# Mutating a minibinder against RNA polymerase subunit sigma-70

Target, bacterial RNA polymerase subunit sigma-70: MASGEENLVYEILSGDADAYGLLVKRYQKPIFNLMLRMTSSEQDAVDLTQETFVKAYEKLEKFNPAAPFFPWLYTMGLNLARDFLRRANRSPIDSYESENSFSVEPDQDDRLAEQVDIQQVHEGLQLMPVDYREALLLRFHEGLSINEVAQALGLSPSGAKMRIHRGLSKLRQMLGQQ

Starting binder: DDEHIRFLTVFVEFVIERIAGDDSEHARRIRRDLVPFTERLAAGTQDPELQARAREAIRRLRQ

The two are predicted to dock like this:
């Protein structure tokens, strides 16, 4: 997302496809992990990851090089995964329908960090609606800013803040009950 | 890094299929740009199957 990445985009647009290979190497794993979370199928995740990078390559002329590349790529991947699941009649847990069931009073307890098993965190995240789970992962695993999380998920900055806050509270509750 | 080369070779194959029959300047530019890219993929592996896939992709990019 630094100026160096903006230069890679300009190099690709000038015909240097090796520069695109660098973006693929950088972002292949996070996109694959998104697809695996969405589909629970390694083969579908491989295919959707490929489709994401192909579509991004085809659409790169439409991308604003001054904007962060990964949020743009992530949005494209998320939309492809949702379309895939919709065509297969496998709707993911949707944040819109799940917001009422996910409304939980904020919890000030910080014990989550001291007693958490990586497996328990993974299991808790898999039970969350997609927008909440992905907001947490983008913010804390991928290190995106609030504005970048908002962009990647198609949310306002306040909507992204809310997903992160409520997602953390819910995750603490899920992991504290175990 | 044969897993990365395999991923990128499959990426090229997907692009070829997406632009099959497309004679636009955009599609021609993509084909032109991907030829040297794919040649380097073929050169970067010792796996004969992967070399053959990459060389076939190069032939398809050229026509």
């Amino acid at each position: 997302m630094a100026s160096g990445e903006e230069n890679l985009v300009y190099e690709i647009l000038s015909g240097d496809a090796d520069a695109y290979g660098l973006l693929v190497k950088r972002y292949q794993k996070p996109i694959f992990n998104l697809m695996l979370r969405m589909t629970s199928s390694e083969q579908d995740a491989v295919d959707l990851t490929q489709e994401t990078f192909v579509k991004a390559y085809e659409k790169l002329e439409k991308f604003n090089p001054a904007a962060p590349f990964f949020p743009w790529l992530y949005t494209m991947g998320l939309n492809l995964a949702r379309d895939f699941l919709r065509r297969a009649n496998r709707s993911p847990i949707d944040s819109y329908e799940s917001e009422n069931s996910f409304s939980v009073e904020p919890d000030q307890d910080d014990r989550l960090a001291e007693q958490v098993d990586i497996q328990q965190v993974h299991e808790g995240l898999q039970l969350m609606p997609v927008d909440y789970r992905e907001a947490l992962l983008l913010r804390f695993h991928e290190g995106l800013s609030i504005n970048e999380v908002a962009q990647a998920l198609g949310l306002s900055p306040s909507g992204a803040k809310m997903r992160i806050h409520r997602g953390l509270s819910k995750l603490r509750q899920m992991l504290g009950q175990q | 890094d044969d897993e990365h080369i395999r991923f990128l070779t499959v990426f090229v194959e997907f692009v070829i299929e997406r632009i099959a029959g497309d004679d636009s300047e955009h599609a021609r530019r993509i084909r032109r740009d991907l030829v040297p890219f794919t040649e380097r993929l073929a050169a970067g592996t010792q796996d004969p199957e992967l070399q053959a896939r990459a060389r076939e992709a190069i032939r398809r990019l050229r026509q």

All structures and binding effects described here are predicted by computation, and none has been measured in a laboratory.

## His4Phe

Q: Does His4Phe leave the binder's affinity intact?

A: No, predicted affinity actually increases. His4, in the binder's first helix, rests against target Lys25. Phenylalanine keeps that contact and also reaches target Val24 and Gln28, while binder Phe14 loses touch with target Glu51. A nonpolar ring probably suits the valine and the hydrocarbon stem of the lysine better. His4Phe is carried forward.

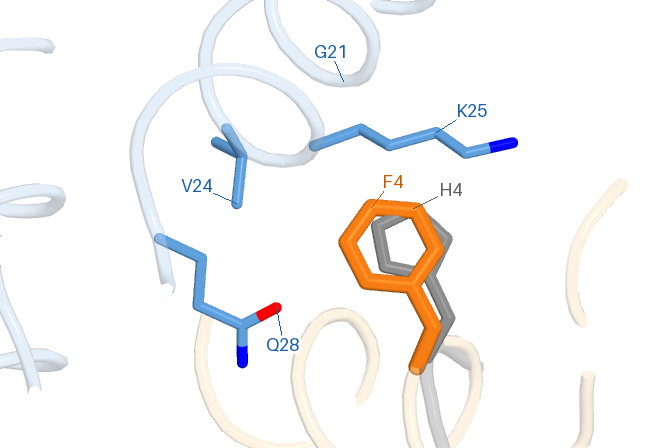
His4Phe beside target Gly21, Val24, Lys25 and Gln28, with the old side chain gray, the new one orange and target residues blue. These views use one predicted model apiece and draw its polar contacts as dashes; the discussion ignores those that don't recur across predictions.

## Asp33Met

Q: What's Asp33Met likely to do to binding?

A: Likely diminish it sharply. Asp33, in the binder's second helix, lies against Gly15 in a target loop. With methionine, no reliable bound arrangement emerges, so the new contacts are unknown. A longer, nonpolar side chain may fit poorly so close to the target backbone. Asp33 stays.

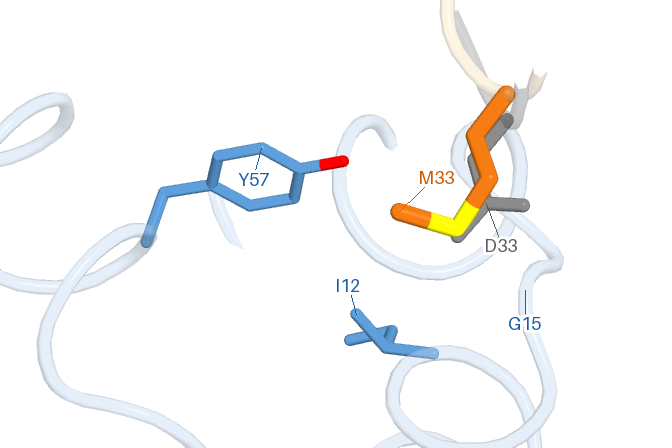
Asp33Met with target Ile12, Gly15 and Tyr57.

## Phe7Tyr

Q: Does Phe7Tyr improve binding to the target?

A: No, it makes predicted binding far worse. Phe7, in the binder's first helix, nestles among target Val24, Gln28, Thr49, Gln50 and Phe53, and its backbone hydrogen-bonds to Gln50. The tyrosine candidate cannot be placed with confidence. The pocket may lack room or a polar partner for the added hydroxyl. Phe7 is kept.

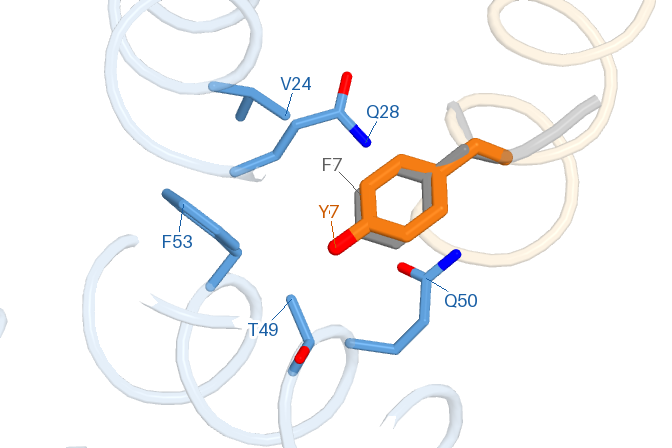
Phe7Tyr among target Val24, Gln28, Thr49, Gln50 and Phe53.

## Phe7Gly

Q: Rate Phe7Gly: helps, hurts, or neutral?

A: It hurts badly in the prediction. Glycine removes the whole ring from the same pocket, and how this candidate would sit on the target is uncertain. Lost packing is a plausible cause, and glycine's flexibility may also weaken the helix. The mutation is dropped.

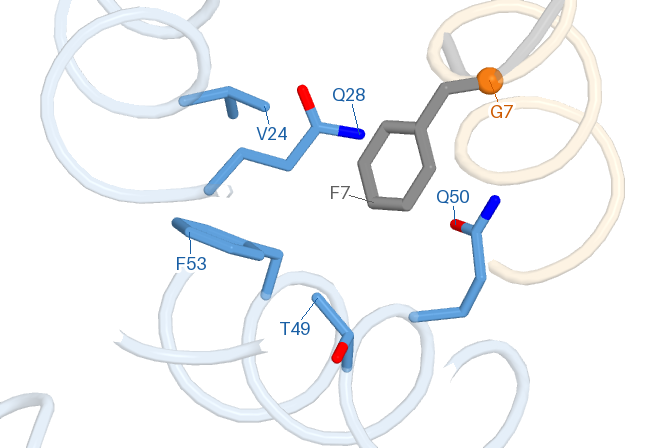
Phe7Gly laid onto the earlier design's pose, with target Val24, Gln28, Thr49, Gln50 and Phe53.

## Arg29Asn

Q: How would you characterise the impact of Arg29Asn on the bound state?

A: The modelled bound state is strongly destabilised. Arg29, in the binder's second helix, forms a salt bridge with target Glu61, which short, neutral asparagine cannot reproduce. That loss may contribute, but the candidate yields no dependable complex in which to check. Arg29 remains.

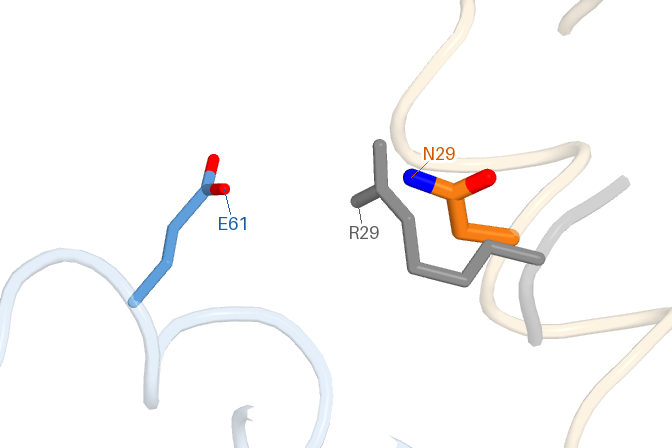
Arg29Asn beside target Glu61.

## His26Asn

Q: Does His26Asn leave the binder's affinity intact?

A: No, predicted affinity actually rises, and by a large margin. In the best design so far, His26 of the second helix touches target Glu61 and hydrogen-bonds to it. Asparagine still leans on Glu61 but bonds to the backbone of target Glu58. Its compact amide may fit this spot better, apparently enough to outweigh binder Asp22 now lying near the similarly negative Glu58. His26Asn is carried forward with His4Phe.

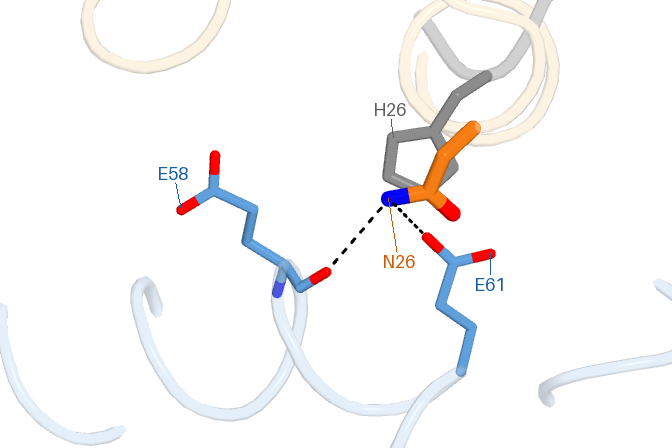
His26Asn with target Glu58 and Glu61.

## Phe4Thr

Q: What's Phe4Thr likely to do to binding?

A: Likely diminish it. Binder Phe4 now covers target Val24 and Lys25, whereas threonine only grazes Lys25. Binder Phe14 regains its contact with target Glu51, without making up the difference. Together with His4Phe, this suggests that the patch rewards a broad nonpolar surface. Phe4 stays.

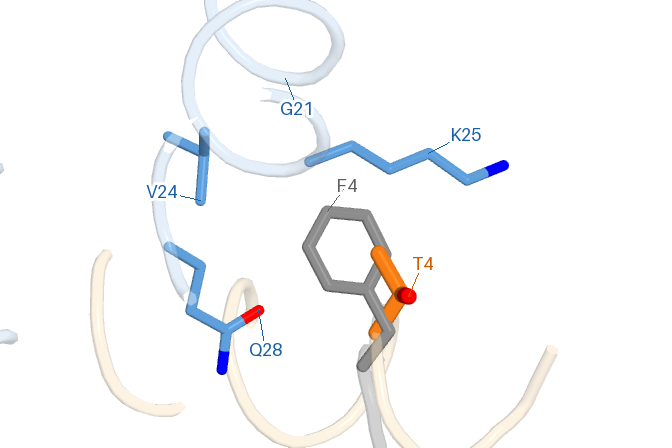
Phe4Thr beside target Gly21, Val24, Lys25 and Gln28.

## Val15Tyr

Q: Does Val15Tyr improve binding to the target?

A: No, computed binding is much worse. Val15, in the binder's first helix, sits against target Val54. With tyrosine there is no trustworthy placement of the binder, perhaps because a bulky ring cannot fit where the helices meet so closely. Val15 is retained.

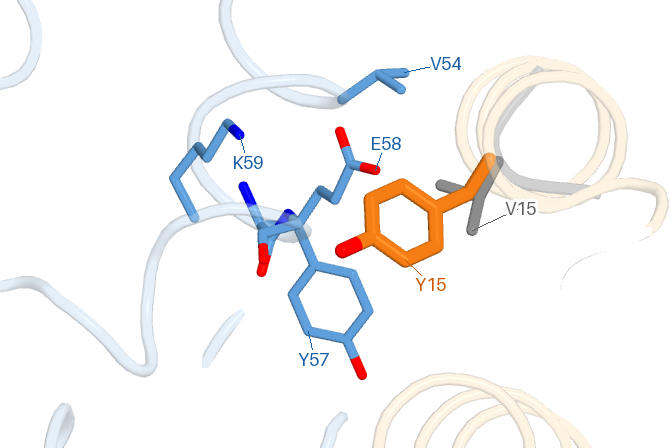
Val15Tyr laid onto the earlier design's pose, with target Val54, Tyr57, Glu58 and Lys59.

## Phe14Arg

Q: Rate Phe14Arg: helps, hurts, or neutral?

A: It helps predicted binding. Phe14, in the binder's first helix, lies across target Gln50 and Val54. Arginine preserves that packing and adds a salt bridge to target Asp47, plus a hydrogen bond to that residue's backbone. Its long stem seems to stand in for the ring while its positive tip finds an acidic partner. Phe14Arg joins the best design so far.

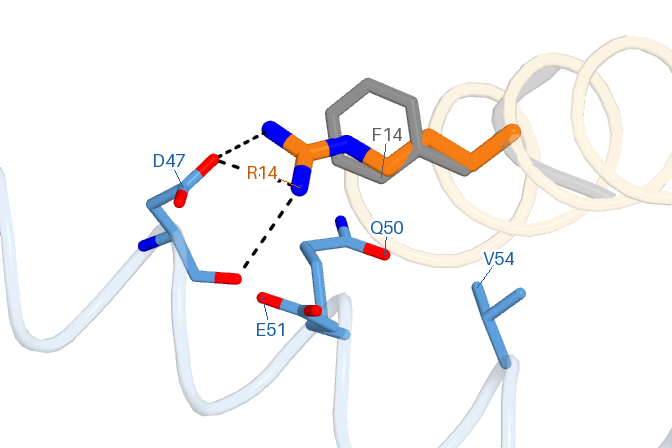
Phe14Arg with target Asp47, Gln50, Glu51 and Val54.

## Phe4Trp

Q: How would you characterise the impact of Phe4Trp on the bound state?

A: The modelled bound state is about as stable as before. Tryptophan meets target Val24 and Lys25, as phenylalanine does. Elsewhere, binder Ile19 gains contact with target Glu58, but binder Phe7 loses target Gln28 and Thr49, and binder Leu8 loses Val24. The larger ring appears to shift the packing without net benefit, and Phe4 stays.

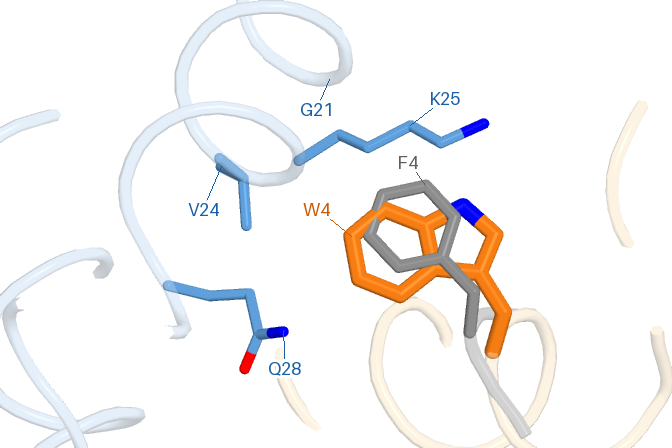
Phe4Trp beside target Gly21, Val24, Lys25 and Gln28.

## Phe11Val

Q: Does Phe11Val leave the binder's affinity intact?

A: No, predicted affinity drops. Phe11, in the binder's first helix, contacts target Tyr20, Phe53, Val54 and Tyr57, and its backbone hydrogen-bonds to target Gln50. Valine retains only Val54. Binder Phe7 also loses its backbone bond to Gln50, and binder Arg18 parts from Val54. Valine is probably too small to fill this aromatic hollow. Phe11 is kept.

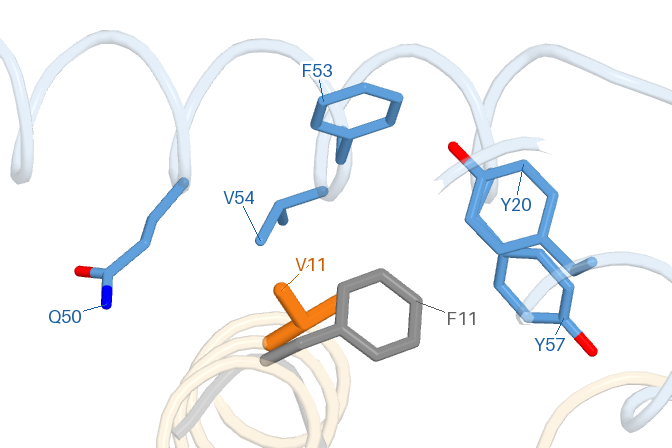
Phe11Val among target Tyr20, Gln50, Phe53, Val54 and Tyr57.

## Val15Ile

Q: What's Val15Ile likely to do to binding?

A: Likely very little. Binder Val15 now touches target Val54 and Tyr57, and isoleucine does the same. A salt bridge appears between binder Arg18 and target Glu51, with no clear payoff. The site seems to accept a slightly larger aliphatic side chain, though not tyrosine. Val15 remains.

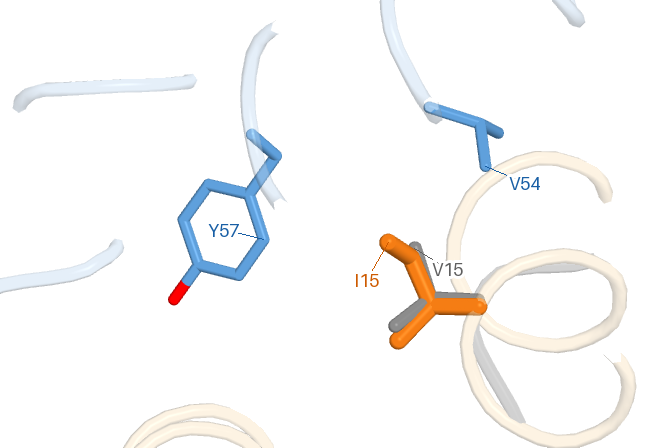
Val15Ile with target Val54 and Tyr57.

## Asn26Arg

Q: Does Asn26Arg improve binding to the target?

A: No, it's predicted to be roughly neutral. In the best design so far, Asn26 hydrogen-bonds to target Glu61 and to the backbone of target Glu58. Arginine keeps the backbone bond and rests against both glutamates, but gives up the bond to Glu61. Binder Arg29, unpaired with Glu61 at this stage, regains that salt bridge. Meanwhile binder Val15 loses target Tyr57, and binder Arg18 loses target Val54 and Lys55. Gains and losses may cancel, and Asn26 stays.

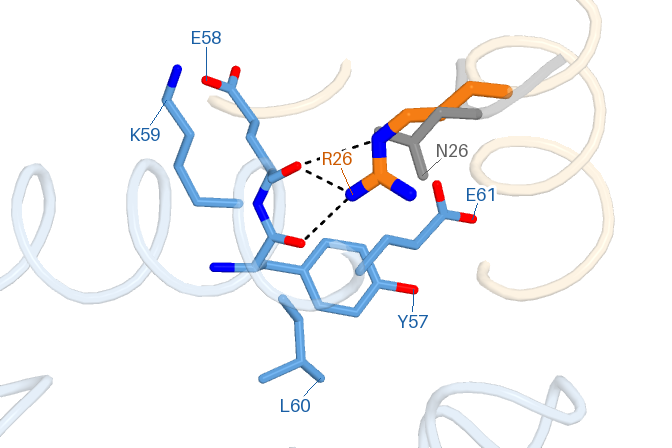
Asn26Arg with target Tyr57, Glu58, Lys59, Leu60 and Glu61.

## Arg18Ala

Q: Rate Arg18Ala: helps, hurts, or neutral?

A: Neutral, by prediction. Arg18, in the binder's first helix, stretches over target Val54, Lys55 and Glu58 and forms a salt bridge with Glu58. Alanine merely brushes Val54 and Glu58, while binder Ile19 comes into contact with Glu58. The contacts do not explain why so much can go at so little cost, although surface salt bridges often add little in water. Arg18 is retained.

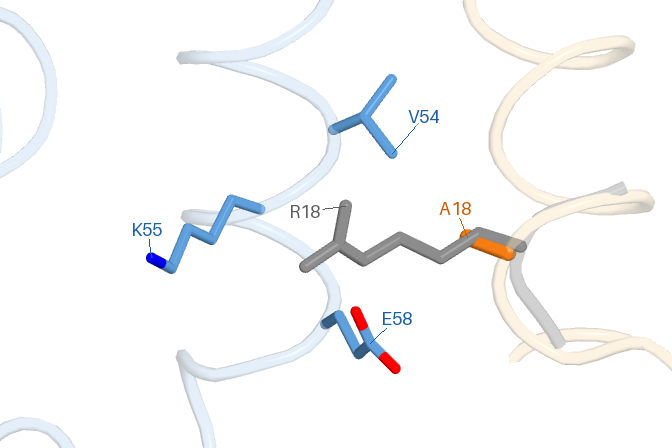
Arg18Ala beside target Val54, Lys55 and Glu58.

## Ile30Leu

Q: How would you characterise the impact of Ile30Leu on the bound state?

A: The computed bound state is essentially unaltered. Ile30, in the binder's second helix, leans on target Tyr57, and so does leucine. The side chains match in size and are both nonpolar, so the branching pattern seems unimportant here. Ile30 stays.

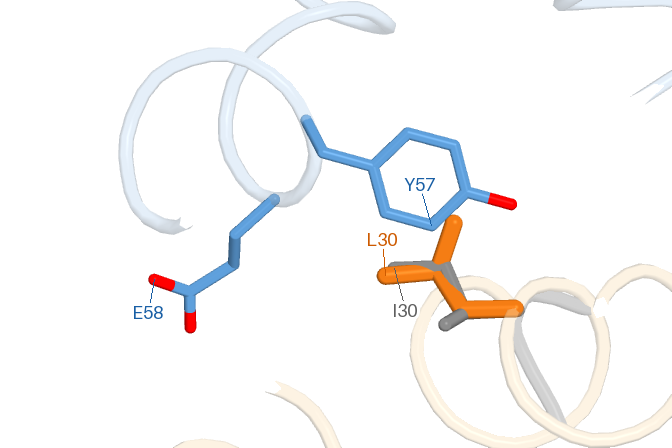
Ile30Leu with target Tyr57 and Glu58.

## Asp33Ser

Q: Does Asp33Ser leave the binder's affinity intact?

A: Yes, predicted affinity is about the same. Serine keeps aspartate's contact with target Gly15 and adds a hydrogen bond to its backbone. Set beside Asp33Met, this suggests that being short and polar matters more here than carrying a negative charge. The best design so far keeps Asp33.

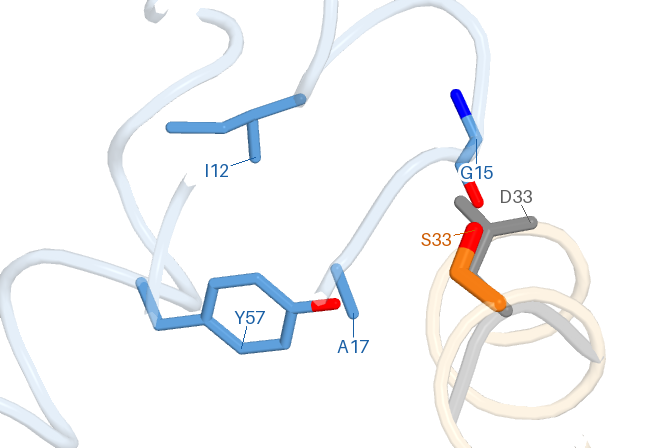
Asp33Ser with target Ile12, Gly15, Ala17 and Tyr57.

## Phe37Ile

Q: What's Phe37Ile likely to do to binding?

A: Likely diminish it. Phe37, in the binder's second helix, lies on target Ala17 and Asp18, and isoleucine touches the same residues. Binder Arg18 loses target Lys55, and binder Asp22 is no longer near the like charge of target Glu58. These changes do not clearly explain the decline, though a flat ring may cover this surface better. Phe37 is kept.

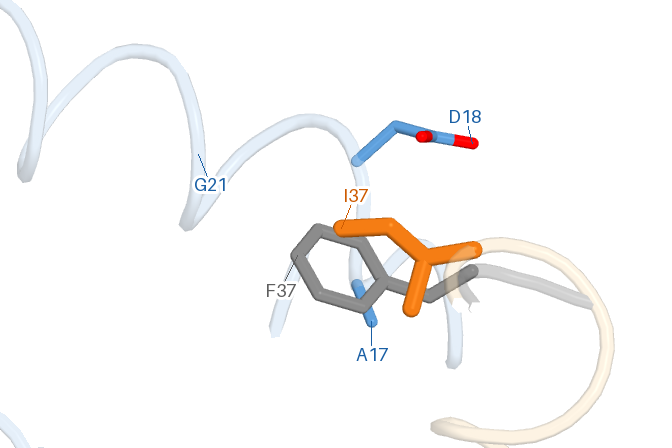
Phe37Ile beside target Ala17, Asp18 and Gly21.

## His4Phe+Phe14Arg+His26Asn

The best design overall carries His4Phe+Phe14Arg+His26Asn. It is predicted to bind far better than the starting binder, and its interface is modelled with confidence.

Final binder: DDEFIRFLTVFVERVIERIAGDDSENARRIRRDLVPFTERLAAGTQDPELQARAREAIRRLRQ

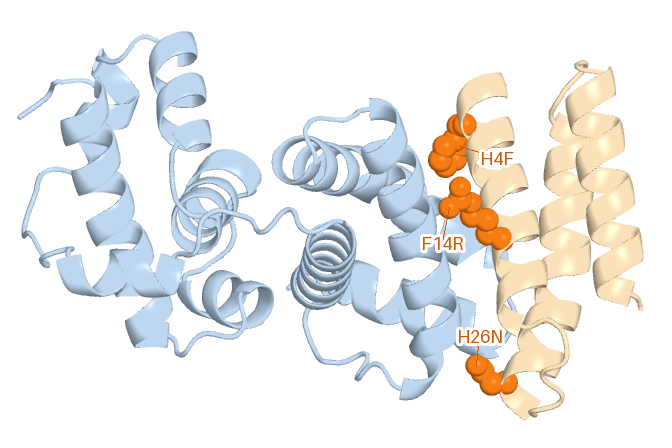
The whole final complex, with the target pale blue, the binder pale orange and the side chains of His4Phe+Phe14Arg+His26Asn as orange spheres.

## What this target wants from a binder

The predictions favor an aromatic stripe along the binder's first helix: phenylalanine or tryptophan at position 4 over target Val24 and Lys25, Phe7 in the pocket around target Val24 and Phe53, and Phe11 against target Tyr20, Phe53, Val54 and Tyr57. On the second helix, they prefer phenylalanine to isoleucine at position 37.

Around these rings, they favor arginine at binder position 14 to reach target Asp47, and asparagine or arginine at 26 to bond with the backbone of target Glu58. Valine or isoleucine serves at binder position 15, isoleucine or leucine at 30, and aspartate or serine at 33. Position 18 tolerates alanine.

The predictions disfavor trading the binder's rings at 4, 7, 11 or 37 for smaller side chains, and placing tyrosine at 7 or 15 or methionine at 33. They also argue against asparagine at 29, although that result precedes His26Asn, and Arg29 forms no salt bridge with the target in the final design.